User: The target is a DUF4327 domain-containing protein from Cyanobacterium aponinum, possibly just one domain of it, and the binder is a nanobody.

Target sequence: MPRKQVIHPMVKLQQKVSSLVNSQIISPDDSIGKIALLFGSDWAFLKSELISFGFSMQDPVRDLLVVQKWDD

Starting nanobody: QVQLAETGGGLVQPGGARTLSCAASESIVRLKGMGWYRQAPGKPRELVAEIDTDGTTNYGDSLKGRFTISRDNAANTVNLQMNNLAPEDTALYYCNANLGRKRATLEYWGQGTQVTVSS

What is the site like?

Advisor: It combines helical residues, including Phe53, Asp63 and Val66, with loop residues such as Phe55 and Asp59 and a strand from Gln68 to Asp71. The nanobody meets it mainly through CDR3. Numbering is sequential along each chain, with no antibody scheme. All structures and binding outcomes here are computed, not measured. Each trial is compared with the reference, the best design so far.

User: The first trial is R101I/Y108R. Binder Arg101 lies against target Phe55 and forms salt bridges with Asp59 and Asp63, while binder Tyr108 rests on target Val66. What happens?

Advisor: The pair comes out behind in the prediction, with no reliable placement of the binder. Isoleucine cannot pair with acids, and arginine may suit a valine surface poorly, but either substitution could be responsible.

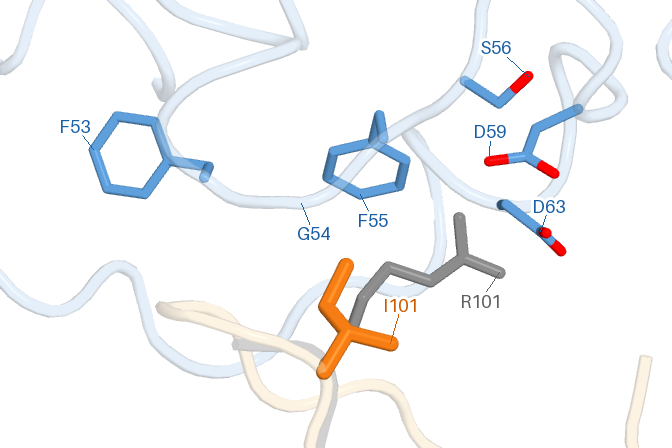
R101I near target Phe55, Asp59 and Asp63, with the old side chain gray, the new one orange and target residues blue. In every panel, a dashed line is a polar contact in that particular model; the text counts only contacts that most of the models share.

User: Binder Leu106 nestles among target Phe55, Asp63, Val66 and Val67. How does L106F do?

Advisor: It comes out far behind in the prediction, and its position on the target is uncertain. A rigid ring may be too bulky for this mostly hydrophobic hollow.

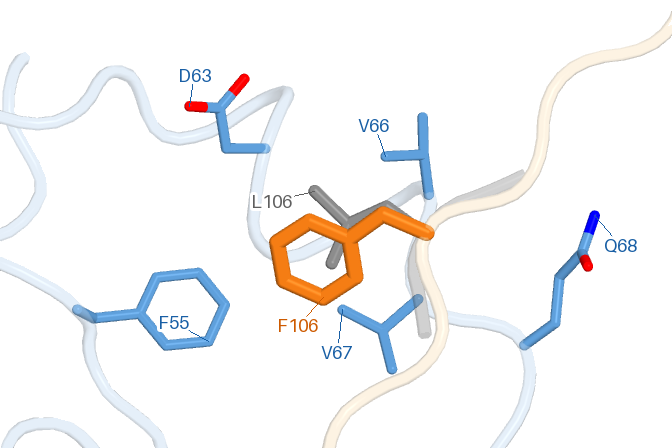
L106F among target Phe55, Asp63, Val66 and Val67.

User: And L106I, in that same hollow?

Advisor: The prediction puts it far behind too, again without a dependable pose. Isoleucine is leucine's size but branches nearer the backbone, so shape probably matters as well as hydrophobicity.

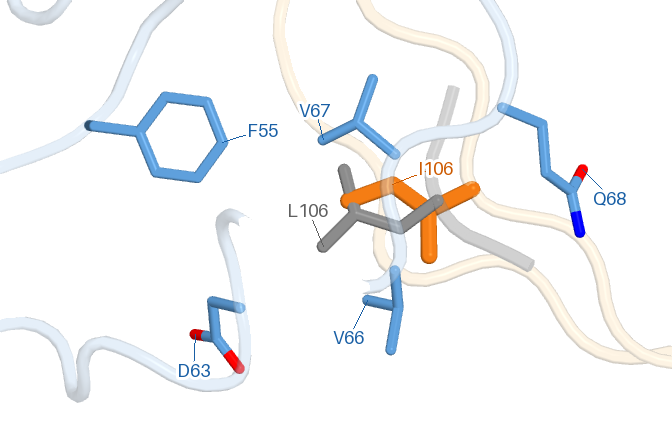
L106I with target Phe55, Asp63, Val66 and Val67.

User: Binder Asn98, in CDR3, only grazes target Gln68. What about N98L?

Advisor: It comes out ahead in the prediction and becomes the reference. Leu98 still just grazes Gln68, and binder Arg103 loses its salt bridge to target Asp72, so the contacts do not explain the gain. Leucine might support the loop's conformation.

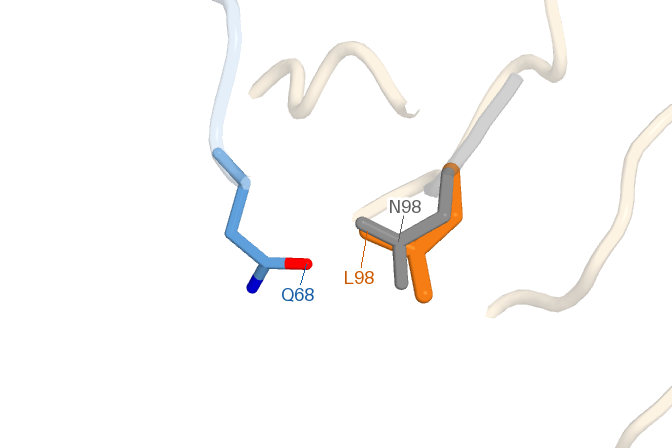
N98L beside target Gln68.

User: Next is G33S in CDR1, where the binder's glycine has no lasting contact with the target.

Advisor: The prediction has it about level, so Gly33 stays. Serine makes no lasting contact either, and a small addition away from the interface seems to matter little.

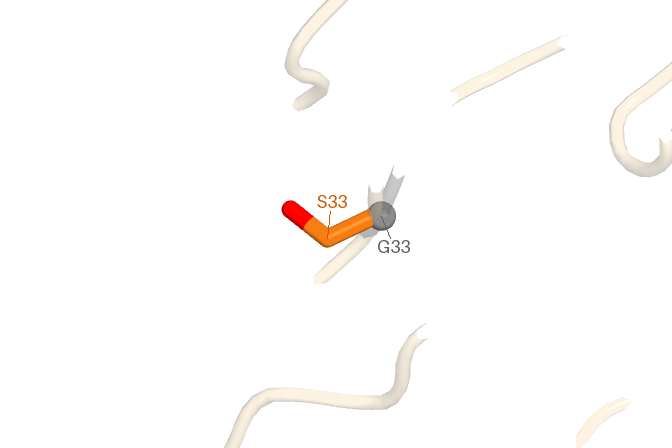
G33S, with no target residue near enough to be drawn.

User: D52E/E107S changes two acids. Binder Asp52, in CDR2, has no steady hold on the target. Binder Glu107 lies against target Gln68, hydrogen-bonds to it, and pairs its backbone with that of Val66.

Advisor: Together they come out ahead in the prediction, and both enter the reference. Glu52 stays clear of the target. Ser107 keeps the backbone bond and still touches Gln68, though without hydrogen-bonding to it. Removing a negative charge near an acidic site may help, but neither substitution can be credited alone.

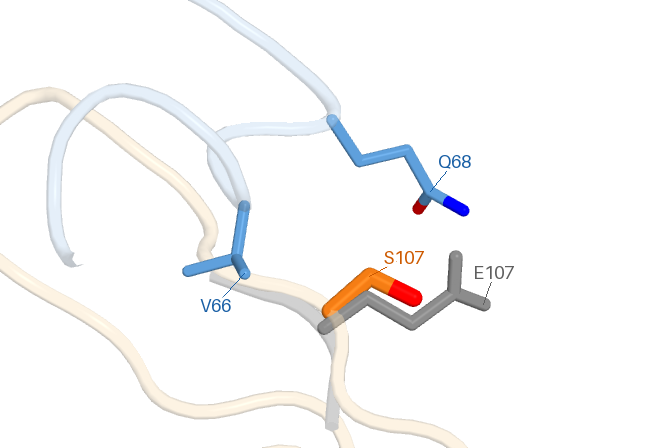
E107S next to target Val66 and Gln68.

User: What of L98I/A104L? Binder Leu98 skims target Gln68, and binder Ala104 sits against target Phe55 and Trp70.

Advisor: This design lands far behind in the prediction, with no trustworthy pose. Leucine may overfill the space alanine occupies by those rings, although the change at 98 could also contribute.

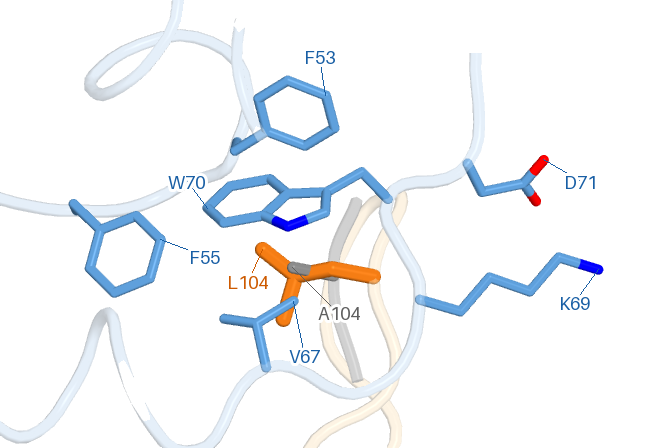
A104L near target Phe55 and Trp70.

User: Binder Gly100 makes no regular contact with the target. What does G100K do?

Advisor: It comes out ahead in the prediction and is carried forward. Lys100 forms a salt bridge with target Asp71, the likely source of the gain. The neighbouring loop also adjusts: binder Lys102 settles against target Gly54 and loses a backbone bond to Phe53, while binder Arg101 loses a hydrogen bond to the Gly54 backbone.

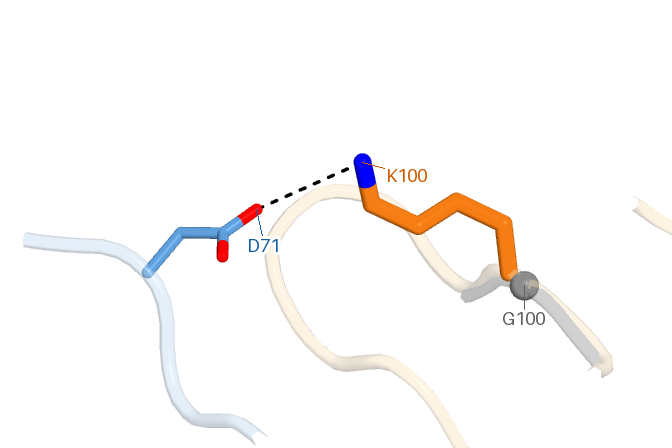
G100K with target Asp71.

User: Then Y108Q, replacing the binder tyrosine that rests on target Val66?

Advisor: In the prediction it falls far behind. Gln108 hardly reaches Val66, although binder Lys102 regains its backbone bond to target Phe53. A flexible polar side chain probably covers the valine less well than a broad ring.

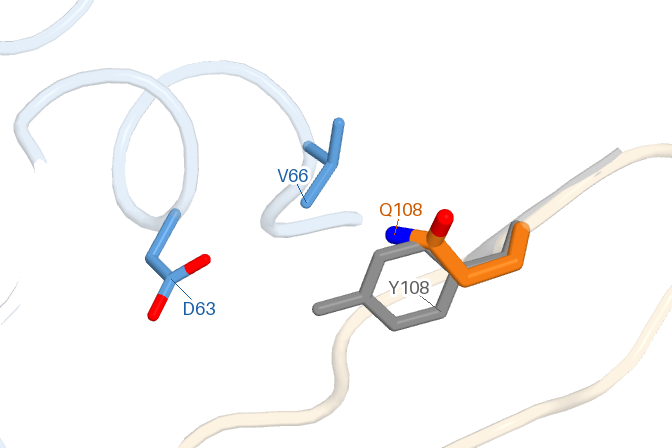
Y108Q near target Asp63 and Val66.

User: How about L106T, for the binder leucine among target Phe55, Asp63, Val66 and Val67?

Advisor: That comes out far behind in the prediction. Thr106 touches the valines but no longer Phe55 or Asp63. The backbone bond between binder Lys102 and target Phe53 returns here too, but threonine seems too short and polar to fill the hollow.

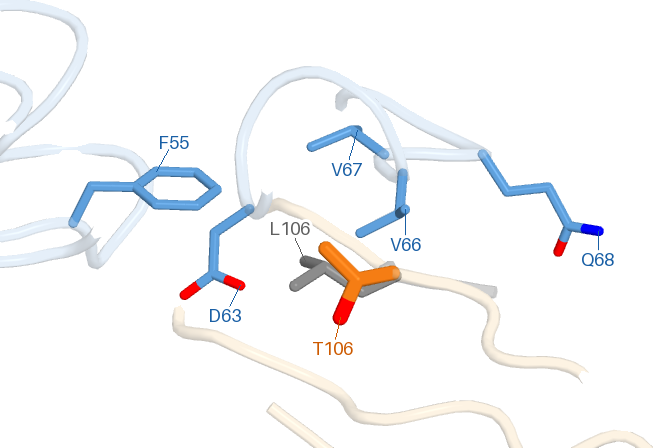
L106T among target Phe55, Asp63, Val66 and Val67.

User: T105Y/L106M changes that leucine along with binder Thr105, whose backbone hydrogen-bonds to the backbone of target Gln68 and Lys69. How does it fare?

Advisor: It comes out behind in the prediction. Met106 keeps leucine's partners, and Tyr105 keeps the backbone bonds while leaning on target Lys69 and Asp71. Binder residues 102 to 104 also gain contacts, with target Phe53, Ser52 and Val67 respectively. However, binder Lys100 loses its salt bridge to Asp71. Tyrosine may crowd out that pairing, or methionine may fit less snugly; the trial cannot separate them.

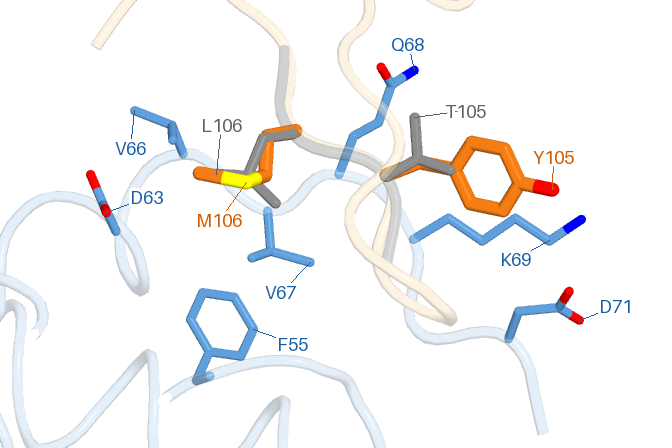
T105Y/L106M with target Phe55, Val66, Val67, Lys69 and Asp71.

User: Binder Lys102 lies against target Gly54. What follows from K102R?

Advisor: The two designs finish about even in the prediction, and lysine stays. Arg102 only brushes target Ser52, Phe53 and Gly54. Both side chains are long and positive, and neither finds a salt bridge, which may make them interchangeable.

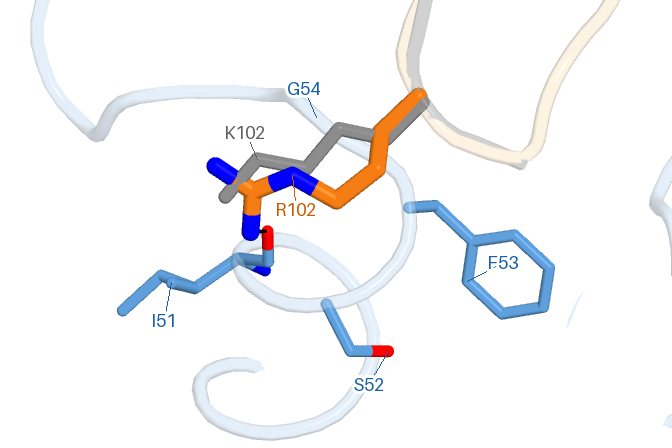
K102R beside target Ser52, Phe53 and Gly54.

User: Now R103W. Binder Arg103 rests on target Phe53 and hydrogen-bonds to Ser52 and the Asp71 backbone. Its own backbone also pairs with those of Phe53 and Asp71.

Advisor: The prediction leaves it far behind. Trp103 preserves the backbone pairing and lies against Phe53 and Asp71, but arginine's other hydrogen bonds disappear. Those bonds, and a positive charge near the target's acidic end, probably matter more than aromatic surface.

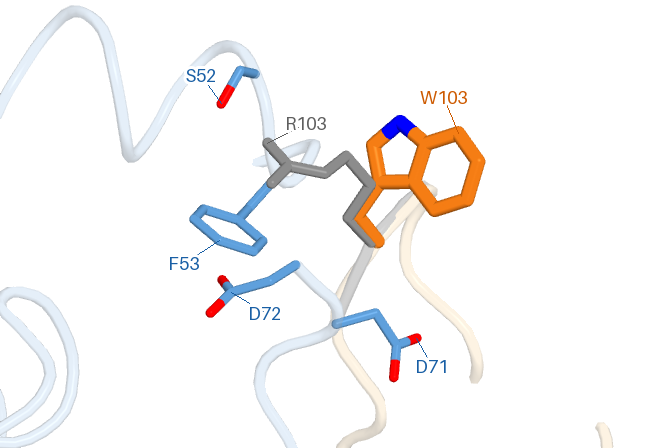
R103W with target Ser52, Phe53, Asp71 and Asp72.

User: What about L98V/S107E? Binder Leu98 and Ser107 both touch target Gln68, the leucine only faintly, and Ser107 has a backbone bond to Val66.

Advisor: They come out behind in the prediction. Val98 has no persistent target contact, and Glu107 keeps serine's contacts without recovering its earlier hydrogen bond to Gln68. Elsewhere, binder Gln1 meets target Arg62, binder Arg101 bonds to the Gly54 backbone, and binder Lys102 trades its Gly54 contact for a backbone bond to Phe53. Poorer loop support or the restored negative charge could be the cost.

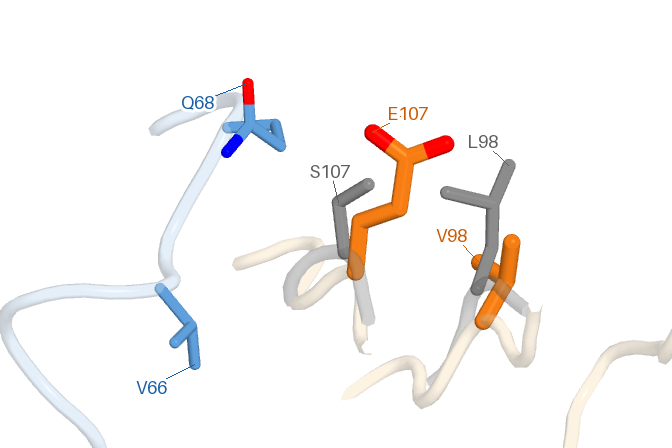
L98V/S107E near target Val66 and Gln68.

User: How does L106F do on the present reference, where binder Leu106 still touches target Phe55, Asp63, Val66 and Val67?

Advisor: Once again it comes out far behind in the prediction, this time with an interpretable pose. Phe106 loses touch with Asp63. Binder Arg101 loses Phe55 and its Asp63 salt bridge, and binder Arg103 loses its backbone bond to target Phe53. Despite new contacts from binder Lys102 and Ala104, the ring appears to push the loop out of place.

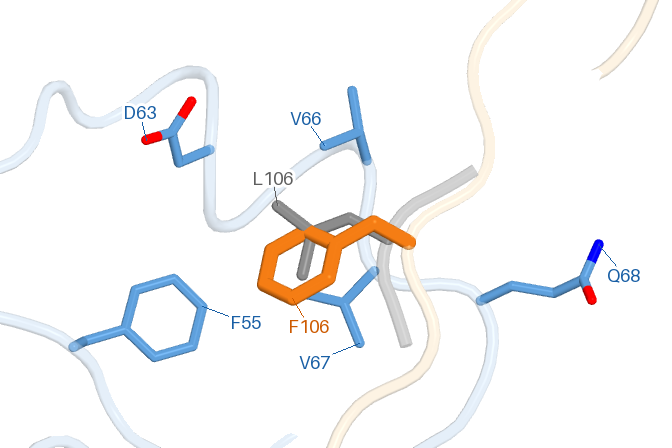
L106F with target Phe55, Asp63, Val66 and Val67.

User: And Y108H, at the binder tyrosine covering target Val66?

Advisor: Histidine comes out behind in the prediction, though not as far as glutamine. It makes only slight contact with Val66. Both replacements are smaller than tyrosine and offer less nonpolar surface, which probably explains the losses.

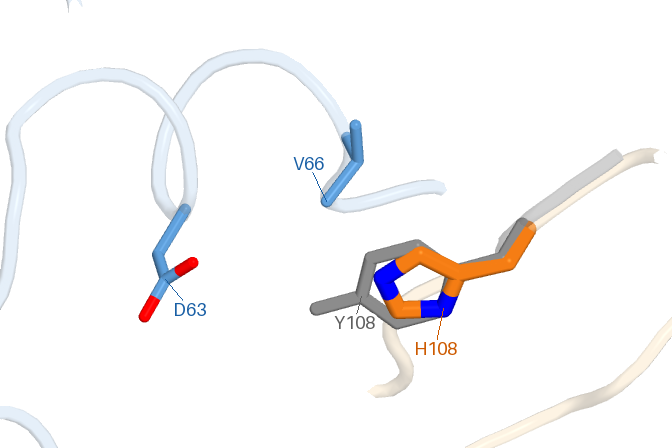
Y108H near target Asp63 and Val66.

User: L98N restores the original binder residue where leucine skims target Gln68. What is the result?

Advisor: The reversal comes out behind in the prediction, so Leu98 stays. Asn98 skims Gln68 too, leaving the difference unexplained by contacts, but leucine is now favored over asparagine in two backgrounds.

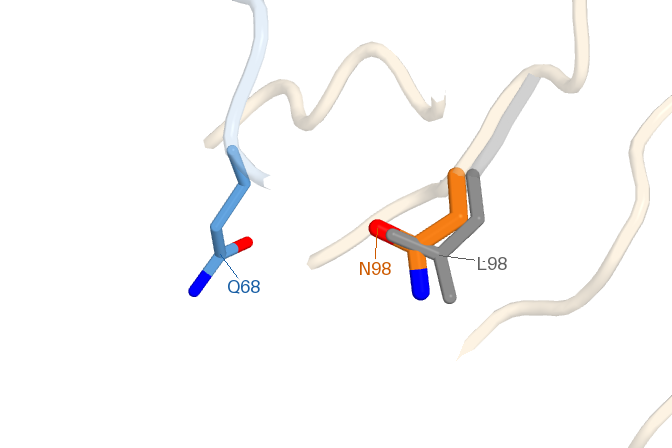
L98N beside target Gln68.

User: Which design is best overall?

Advisor: The one carrying D52E/N98L/G100K/E107S. It comes out far ahead of the start in the prediction, and its interface is modelled with confidence.

Final nanobody: QVQLAETGGGLVQPGGARTLSCAASESIVRLKGMGWYRQAPGKPRELVAEIETDGTTNYGDSLKGRFTISRDNAANTVNLQMNNLAPEDTALYYCNALLKRKRATLSYWGQGTQVTVSS

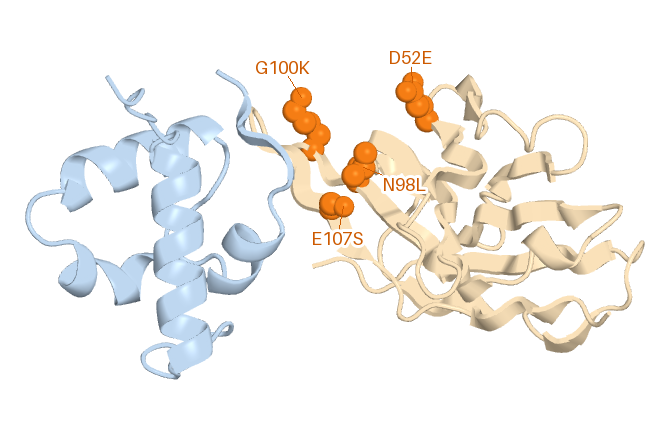
The whole final complex, with the target pale blue, the binder pale orange and the side chains that differ from the start as orange spheres.

User: So what does this target want from a binder?

Advisor: The predictions favor a CDR3 whose backbone pairs with the target through binder positions 103, 105 and 107, with a closely fitted hydrophobic centre. Binder Leu106 fills the hollow by target Phe55, Val66 and Val67, and binder Tyr108 covers Val66. A small residue at 104 seems to suit target Phe55 and Trp70, though that was not tested alone.

Around this centre they favor positive side chains: binder Lys100 for target Asp71, Arg101 for Asp59 and Asp63, and Arg103 for hydrogen bonds to Ser52 and the Asp71 backbone. Leucine is preferred at binder position 98, and 102 accepts lysine or arginine. Binder Glu52 and Ser107 are supported only as a pair.

The predictions argue against bulky or beta-branched residues at 106, smaller polar residues at 108, and tryptophan at 103. Extra contacts are no guarantee of better predicted binding, especially when they come at the expense of a salt bridge.